Student: The target is the virulence factor membrane-bound polymerase C-terminal domain-containing protein from Variovorax sp., possibly just one domain of it: MLLFQNTVRFAELTTTELTPQNAAYINALAKDMLHFSPEPRVVSQLLDSAVLLGRTDEVAFYSARYKAAFPQAYAQWLKSEKLPRQSLGPLQ

The starting nanobody is: QVQLVESGGGLVQAGGSLRLSCAVSGRTLSKYVIGWFRQAPGKEREFVAGIRWSDGKTYVADSAKGRFTISRDNAKNSVYLQMDSLKPEDTALYYCAATEVSPRLKEFLEDAYDYWGQGTQVTVSS

Folding the sequences together gives this model.
């Protein structure tokens, strides 16, 4: 039961387009999923949502751990230019 | 090609205020975010605040919100960090840095910054 629920939550996390409207939800979901699936896609969604929410302390904390655990994925994430479709507001 | 020179550091009593300046030269700044970072002894360098040159949009670290204000002066090609209600834990070497604007707001991370100043020391005594 719990493993099935986490599989469904992981699919939701990795397939849902991040937007300003769902950023807080996606951030919370990604943090929960780190306990069960600490892998690059989860960390990237956590970081992308934290950036969109302006949570600089979270970005610093999780990016340092991302860099340490998955250095190639971190480098790719750092250079990524893709944002959620509704992401233009925070950049003004 | 972008050069940054910090100034305005010094010794200040806790609860006091200090204004840091960053003179920026070299190229047209409209594509850039200018950021302030700090590094306390024995600690990792951390983001403090940033400003997007084109429209003045600001980003302030959680630890500095309500106390620090970042601003720019287009005429002087300068960025300022106004630091109020200073605490001993604000003691650090403060750096000004620059990076090109990105659609993703990764400007909180030092790894994203291409150009750095030499740093200016801020010491807050109790």
């Amino acid at each position: 039961m719990l493993l099935f629920q986490n599989t469904v939550r992981f699919a939701e996390l990795t397939t849902t387009e991040l937007t300003p409207q769902n950023a807080a939800y996606i951030n919370a979901l990604a943090k929960d999923m780190l306990h069960f699936s600490p892998e690059p896609r989860v960390v990237s969604q956590l970081l992308d949502s934290a950036v969109l929410l302006g949570r600089t302390d979270e970005v610093a904390f999780y990016s340092a751990r991302y860099k340490a655990a998955f250095p190639q994925a971190y480098a790719q994430w750092l250079k990524s230019e893709k944002l959620p479709r509704q992401s233009l507001g925070p950049l003004q | 090609q972008v050069q940054l020179v910090e100034s305005g550091g010094g010794l200040v009593q806790a609860g006091g205020s200090l204004r840091l300046s960053c003179a920026v030269s070299g190229r047209t700044l409209s594509k850039y975010v200018i950021g302030w970072f700090r590094q306390a002894p024995g600690k990792e360098r951390e983001f403090v605040a940033g400003i997007r040159w084109s429209d003045g949009k600001t980003y302030v670290a959680d630890s500095a919100k309500g106390r620090f204000t970042i601003s720019r002066d287009n005429a002087k090609n300068s960025v300022y960090l106004q630091m109020d209600s200073l605490k001993p834990e604000d003691t650090a070497l403060y750096y000004c840095a620059a990076t090109e604007v990105s659609p993703r707001l990764k400007e909180f991370l030092e790894d994203a910054y291409d150009y750095w100043g030499q740093g200016t020391q801020v010491t807050v005594s109790s």

Tutor: Every structure and every change in binding here is a prediction, not a measurement.

Student: What does K106Y, in the binder's CDR3, do in the first round?

Tutor: Lys106 rests against target Trp77 and Leu78 and hydrogen-bonds to the Trp77 backbone. Predicted binding is about the same with tyrosine, so the starting design remains the incumbent, our best so far. The ring keeps both neighbours but loses the hydrogen bond, and the pose shifts, taking binder Arg104 off target Glu81. That bond seems dispensable.

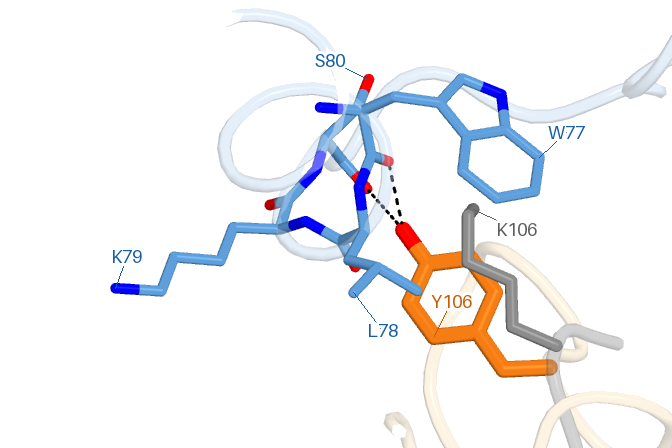
K106Y beside target Trp77, Leu78, Lys79 and Ser80, with the old side chain gray, the new one orange and target residues blue. The close-ups each come from a single predicted structure, whose polar contacts are dashed; only those that persist from model to model count as bonds in the text.

Student: What about S102N, in the same loop?

Tutor: Ser102 has no consistent contact with the target. The substitution brings no predicted gain or loss, and the incumbent stays. In a shifted pose, asparagine just grazes target Ser80, probably too lightly to matter.

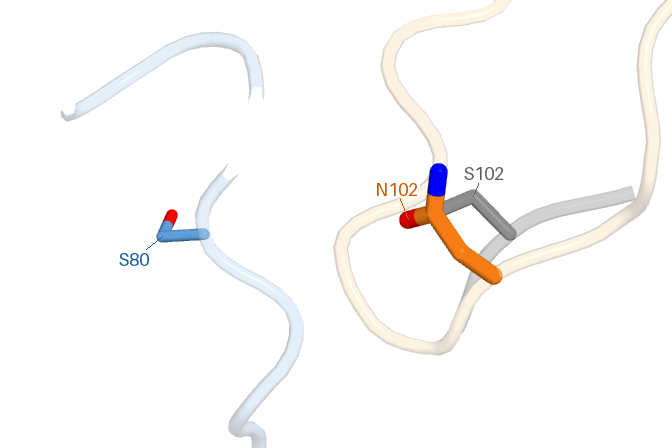
S102N shown with target Ser80.

Student: And Y59F, in the binder's CDR2?

Tutor: Tyr59 also lacks a regular partner on the target. Binding is expected to stay level, so tyrosine is retained. Phenylalanine makes no lasting contact either, which suggests that the hydroxyl it lacks contributes little.

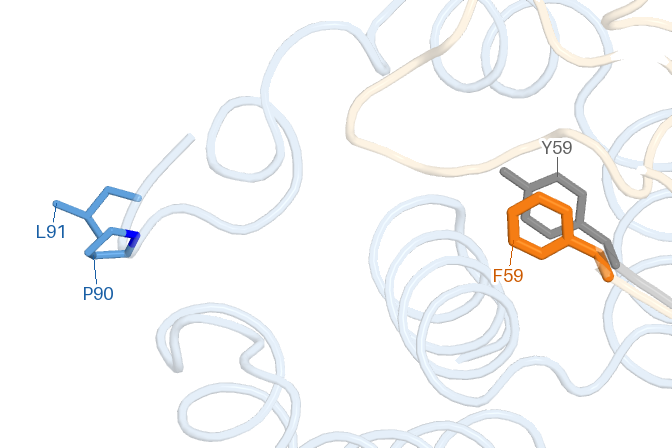
Y59F shown with target Pro90 and Leu91.

Student: What happens when F108Y adds a hydroxyl in CDR3?

Tutor: Phe108 lies against target Gly54, Thr56 and Val59. Predicted binding hardly changes, and the incumbent stands. Tyrosine keeps those contacts and, as the pose shifts, meets target Leu91, as do binder Lys57 and Tyr59. Binder Lys106 trades its hydrogen bond to target Trp77 for a salt bridge with target Asp48. The aromatic ring common to both residues may be what counts.

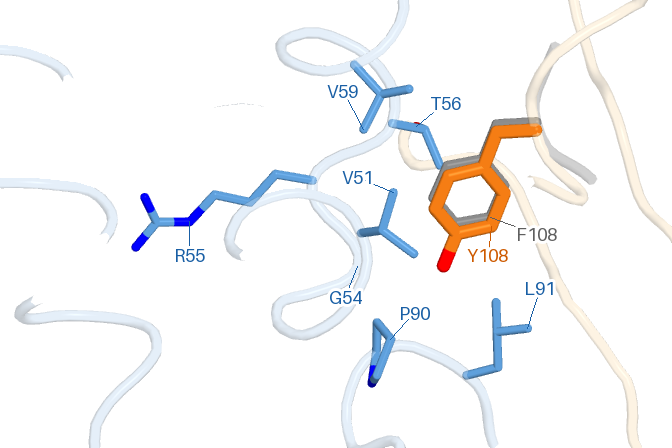
F108Y among target Gly54, Thr56, Val59 and Leu91.

Student: How does K57I fare, in CDR2?

Tutor: In the incumbent, Lys57 holds no stable contact with the target. The variant is expected to be neither a stronger nor a weaker binder and is set aside. Isoleucine finds no partner either, so its hydrophobic surface apparently goes unused.

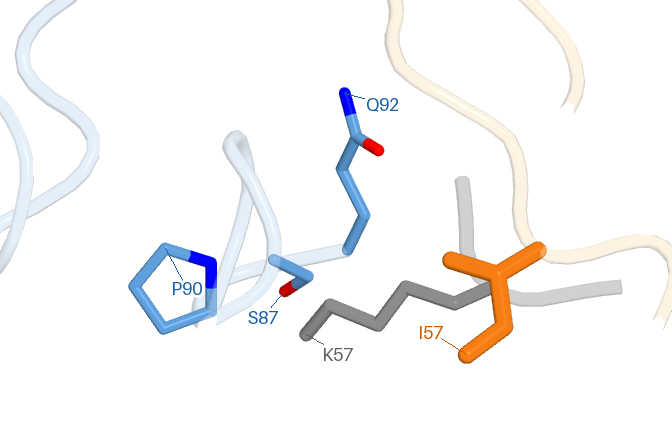
K57I shown with target Ser87, Pro90 and Gln92.

Student: What about L109R, in CDR3?

Tutor: Leu109 nestles against Val59, Ser63 and Trp77, all on target helices. Arginine is predicted to diminish binding, so leucine stays. The variant cannot be placed reliably, leaving its contacts unknown, but a long, charged side chain plausibly suits this largely nonpolar patch poorly.

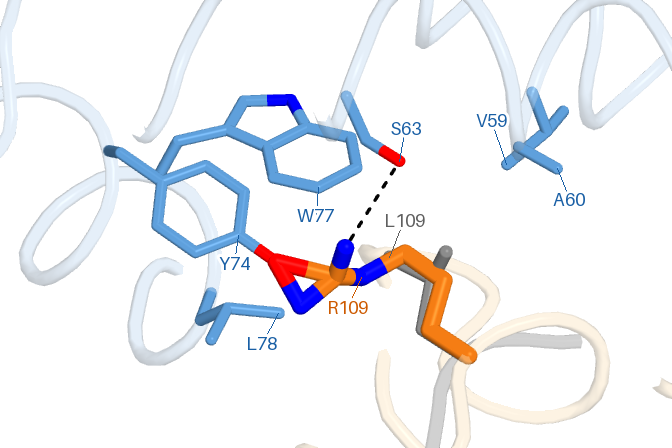
L109R with target Val59, Ser63, Tyr74, Trp77 and Leu78.

Student: And R104F, also in CDR3?

Tutor: Arg104 forms a salt bridge with target Asp48, lies along the target loop from Ser80 to Leu83, and hydrogen-bonds to the backbone of its Lys82. Predicted binding is essentially unchanged with phenylalanine, and the incumbent holds. The ring touches only Asp48, so arginine's network may be worth less than it looks. Exposed polar contacts often yield little because they compete with water.

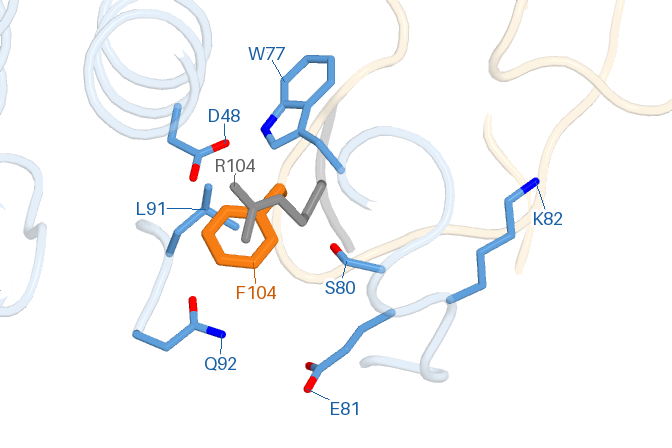
R104F with target Asp48, Ser80, Glu81 and Lys82.

Student: What does R104K do there?

Tutor: It replaces the same arginine, between target Asp48 and the Ser80 loop, with another positive residue. The prediction is a tie, so arginine remains. In a shifted pose, lysine keeps the salt bridge and touches target Glu81. The other loop contacts appear to be expendable.

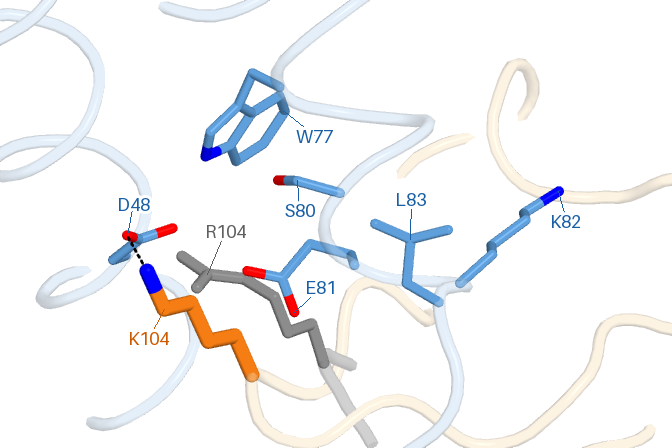
R104K with target Asp48 and the loop from Ser80 to Leu83.

Student: How about L109W in the binder?

Tutor: This exchanges the leucine lying on target Val59, Ser63 and Trp77 for the largest aromatic residue. The variant is expected to be a weaker binder and is dropped. No dependable pose emerges. Since tryptophan is also hydrophobic, I infer that size or shape matters here too.

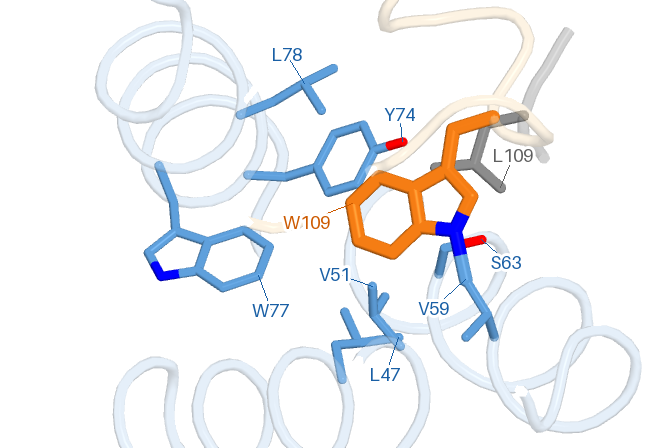
L109W with target Val51, Val59, Ser63 and Trp77.

Student: And the binder substitution R104L?

Tutor: Arg104, the partner of target Asp48 and the Ser80 loop, becomes aliphatic. Binding is predicted to be much the same, leaving the incumbent in place. The pose moves and leucine meets target Leu88. Binder Asp111 settles against target Lys67, while binder Phe108 leaves target Gly54 and binder Asp62 draws away from target Asp57. Position 104 seems to accept quite different chemistries.

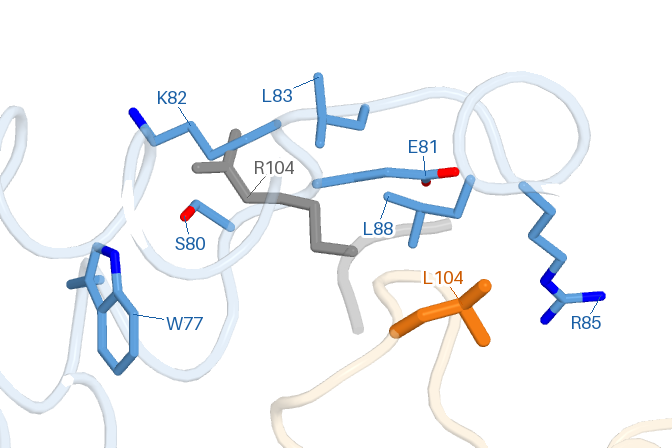
R104L with target Glu81, Lys82, Leu83 and Leu88.

Student: What comes of S102W, in CDR3?

Tutor: Ser102 has no firm target contact to give up. Tryptophan has no appreciable predicted effect and is not kept. It reaches target Leu83 and Leu88, but the pose shifts and binder Arg104 loses its salt bridge to target Asp48 and its contact with Glu81. Binder Asp62 also moves away from the like charge of target Asp57. These changes may cancel out.

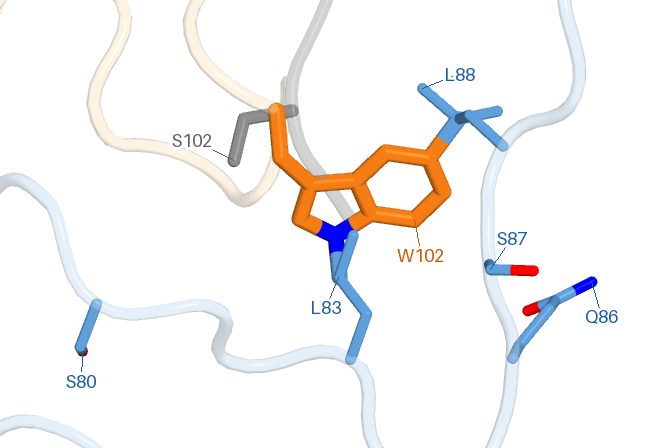
S102W with target Ser80, Leu83 and Leu88.

Student: What about E107Q, in the same loop?

Tutor: Glu107 makes no sustained contact with the target. The result is a large predicted gain, and E107Q becomes the incumbent. Glutamine itself only brushes target Val51. Elsewhere, binder Lys106 gains a salt bridge with target Asp48, and the framework's Asp62 gains hydrogen bonds to the backbone of target Thr56 and Asp57. Glutamine is about the size of glutamate but neutral, so removing a negative charge may help the loop settle near the acidic Asp48.

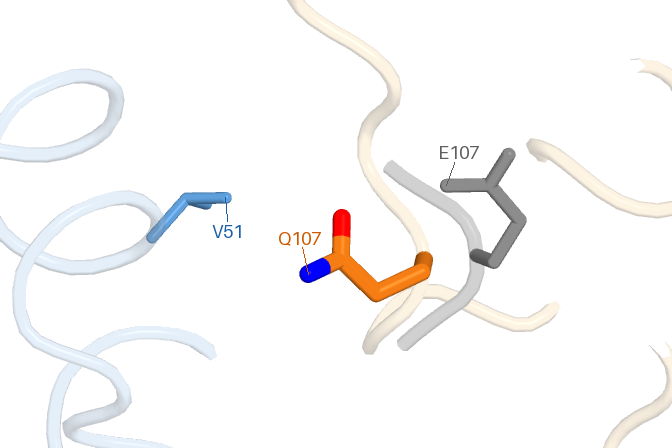
E107Q shown with target Val51.

Student: With that carried forward, what does P103T do in CDR3?

Tutor: Pro103 leans on target Leu83. Threonine is predicted to diminish binding sharply, so proline stays. The new residue has no persistent contact, and both the Lys106 salt bridge to target Asp48 and a hydrogen bond from binder Asp62 to target Thr56 disappear. Perhaps threonine, which branches next to the backbone, favors a less suitable loop shape.

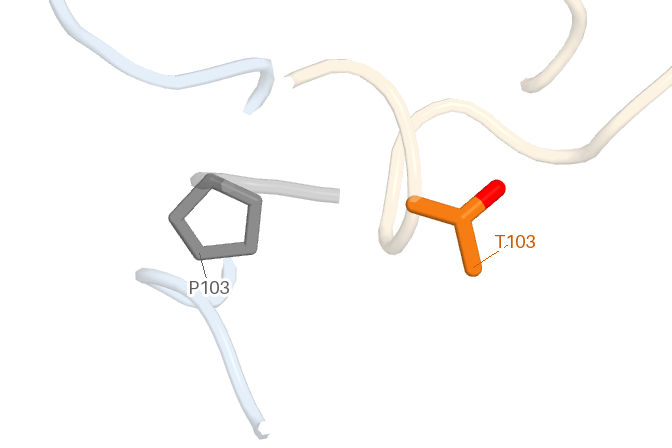
P103T with the old binder laid onto the new pose and no target residue near enough to draw.

Student: How does the binder respond to L109D?

Tutor: Here the leucine against target Val59, Ser63 and Trp77 becomes short and acidic. That gives a large predicted loss, and the incumbent is unchanged. There is no trustworthy pose to inspect, but stripping water from a carboxylate to set it against valine and tryptophan is likely to be costly.

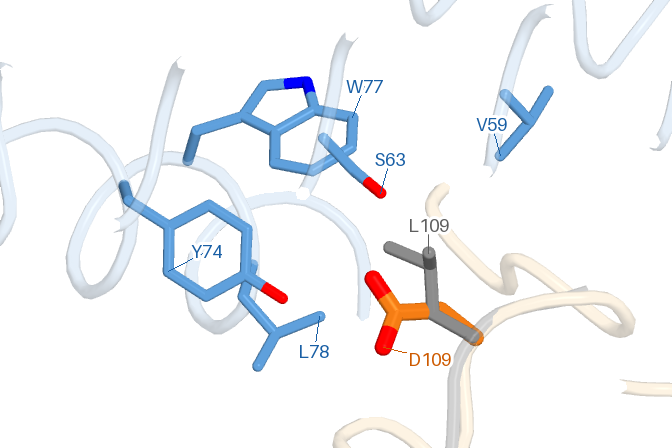
L109D laid onto the earlier design's pose, with target Val59, Ser63, Tyr74, Trp77 and Leu78.

Student: And L109N?

Tutor: The same leucine, on the same target patch, becomes a neutral amide. This variant is expected to be a much weaker binder and is discarded. Its placement is also uncertain. Charge alone therefore seems an insufficient explanation, and the patch probably needs a nonpolar partner.

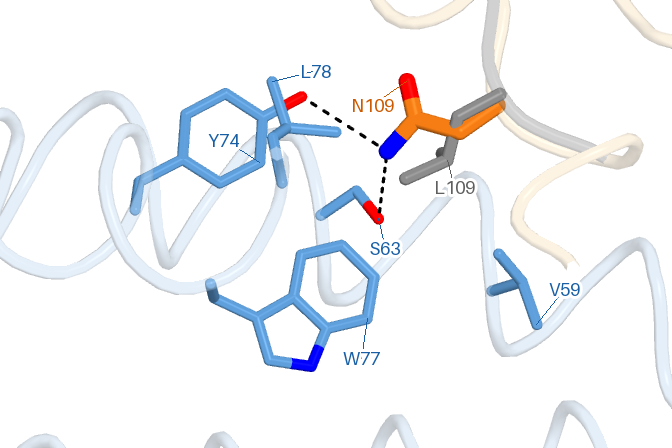
L109N with target Val59, Ser63, Tyr74, Trp77 and Leu78.

Student: What does S102G do in CDR3?

Tutor: In the incumbent, Ser102 lightly touches target Glu81. Glycine brings a predicted loss, so serine is kept. That touch vanishes, binder Arg104 leaves Glu81, binder Lys106 loses its salt bridge to target Asp48, and binder Asp62 loses a hydrogen bond to target Thr56. Since asparagine and tryptophan are tolerated here in the starting design, glycine's extra flexibility may be the trouble.

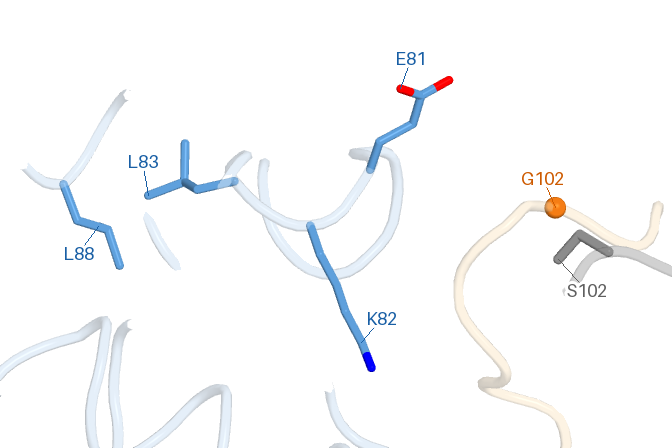
S102G with target Glu81, Lys82, Leu83 and Leu88.

Student: What about L109I in the binder?

Tutor: Leu109, still on target Val59, Ser63 and Trp77, is swapped for its isomer. This is predicted to boost binding, making E107Q/L109I the incumbent. Isoleucine touches the same residues, so the contacts alone don't explain the difference. It preserves leucine's size and nonpolar character, unlike arginine, tryptophan, aspartate or asparagine, and its branching may fit more snugly.

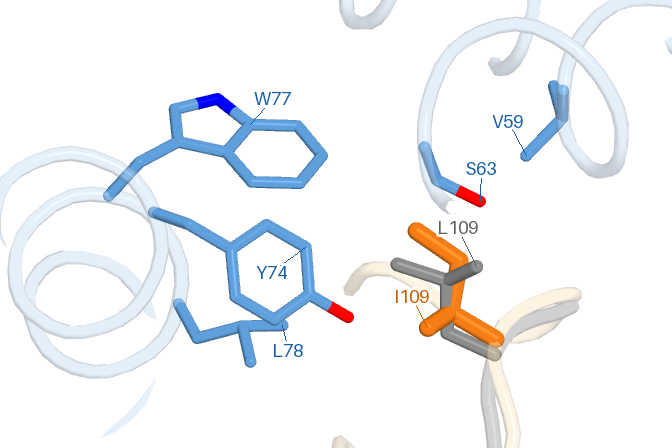
L109I with target Val59, Ser63, Tyr74, Trp77 and Leu78.

Student: And P103R, in CDR3?

Tutor: In this incumbent, Pro103 only skims target Glu81. The variant is expected to be a stronger binder, and P103R/E107Q/L109I takes over. Arginine makes just glancing contact with target Leu78 and Ser80, but binder Leu105 now sits against target Asp48, Val51 and Leu52. Meanwhile binder Lys106 loses its Asp48 salt bridge, and Ile109 leaves target Ser63. The benefit may come from reseating the loop. Evidently neither proline nor that salt bridge is essential, so threonine's problem probably lies in its own shape.

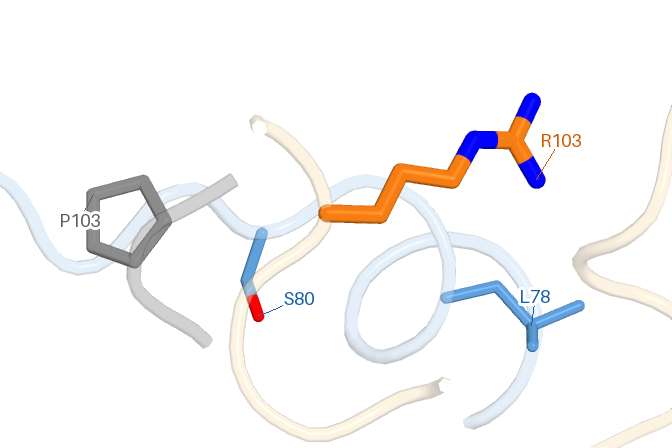
P103R with target Leu78 and Ser80, the old binder laid onto the new pose.

Student: What does K57R do in CDR2?

Tutor: Lys57 still has no settled target contact. Predicted binding stays about level, and the incumbent remains. Arginine scarcely reaches target Gln92, which, together with the isoleucine result, suggests a peripheral position.

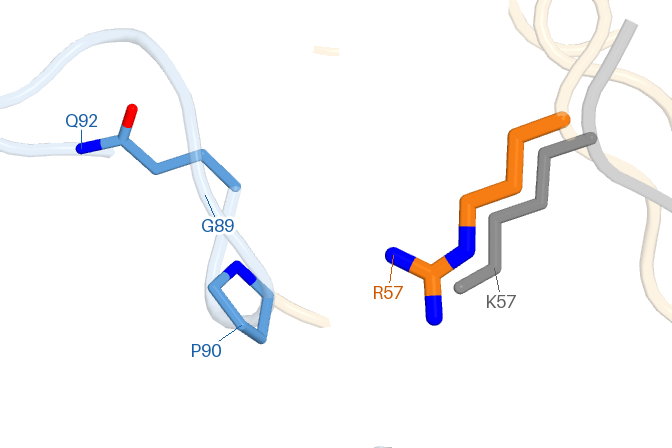
K57R with target Gly89, Pro90 and Gln92.

Student: Which design comes out best overall?

Tutor: P103R/E107Q/L109I, which has a confidently modelled interface and is expected to be a much stronger binder than the starting nanobody. Its sequence is: QVQLVESGGGLVQAGGSLRLSCAVSGRTLSKYVIGWFRQAPGKEREFVAGIRWSDGKTYVADSAKGRFTISRDNAKNSVYLQMDSLKPEDTALYYCAATEVSRRLKQFIEDAYDYWGQGTQVTVSS

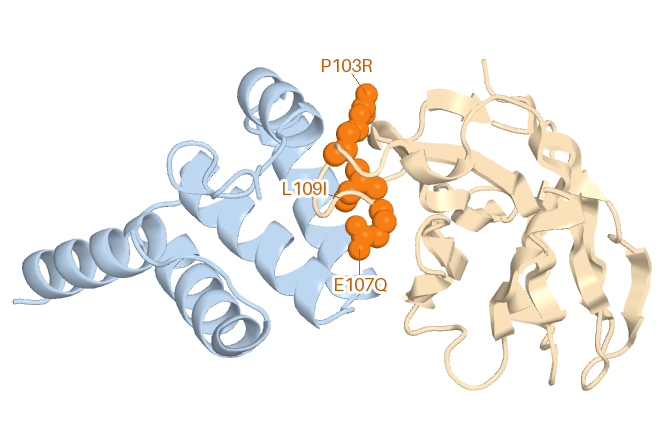
The whole final complex, with the target pale blue, the binder pale orange and the P103R/E107Q/L109I side chains as orange spheres.

Student: So what does this target want from a binder?

Tutor: The predictions favor a nonpolar core supplied by CDR3. Binder Leu105 covers target Val51 and Leu52, an aromatic ring at 108 lies over target Val51, Gly54, Thr56 and Val59, and Ile109 meets target Val59, Trp77 and Leu78. Position 109 appears the most demanding: it prefers a medium-sized aliphatic side chain, while the charged, polar and bulky replacements all bring predicted losses.

Polar contacts surround that core. Binder Lys106 hydrogen-bonds to target Ser80 and the Trp77 backbone, though tyrosine is tolerated there in the starting design. Binder Asp111 pairs with target Lys67 and Tyr74, and framework Phe47, Ala61, Asp62 and Lys65 hold the target stretch from Gly54 to Asp57. No substitution tests Leu105, Asp111 or those framework residues, so their roles rest on modelled contacts alone.

The predictions also depend on loop residues that hardly meet the target. They favor neutral glutamine over glutamate at binder position 107 and arginine at 103, and they disfavor threonine at 103 and glycine at 102. The substitutions tried at binder positions 57, 59 and 104 make little predicted difference, so the priority is a well-fitting nonpolar core on a loop whose charge and shape let it settle against the target's helices.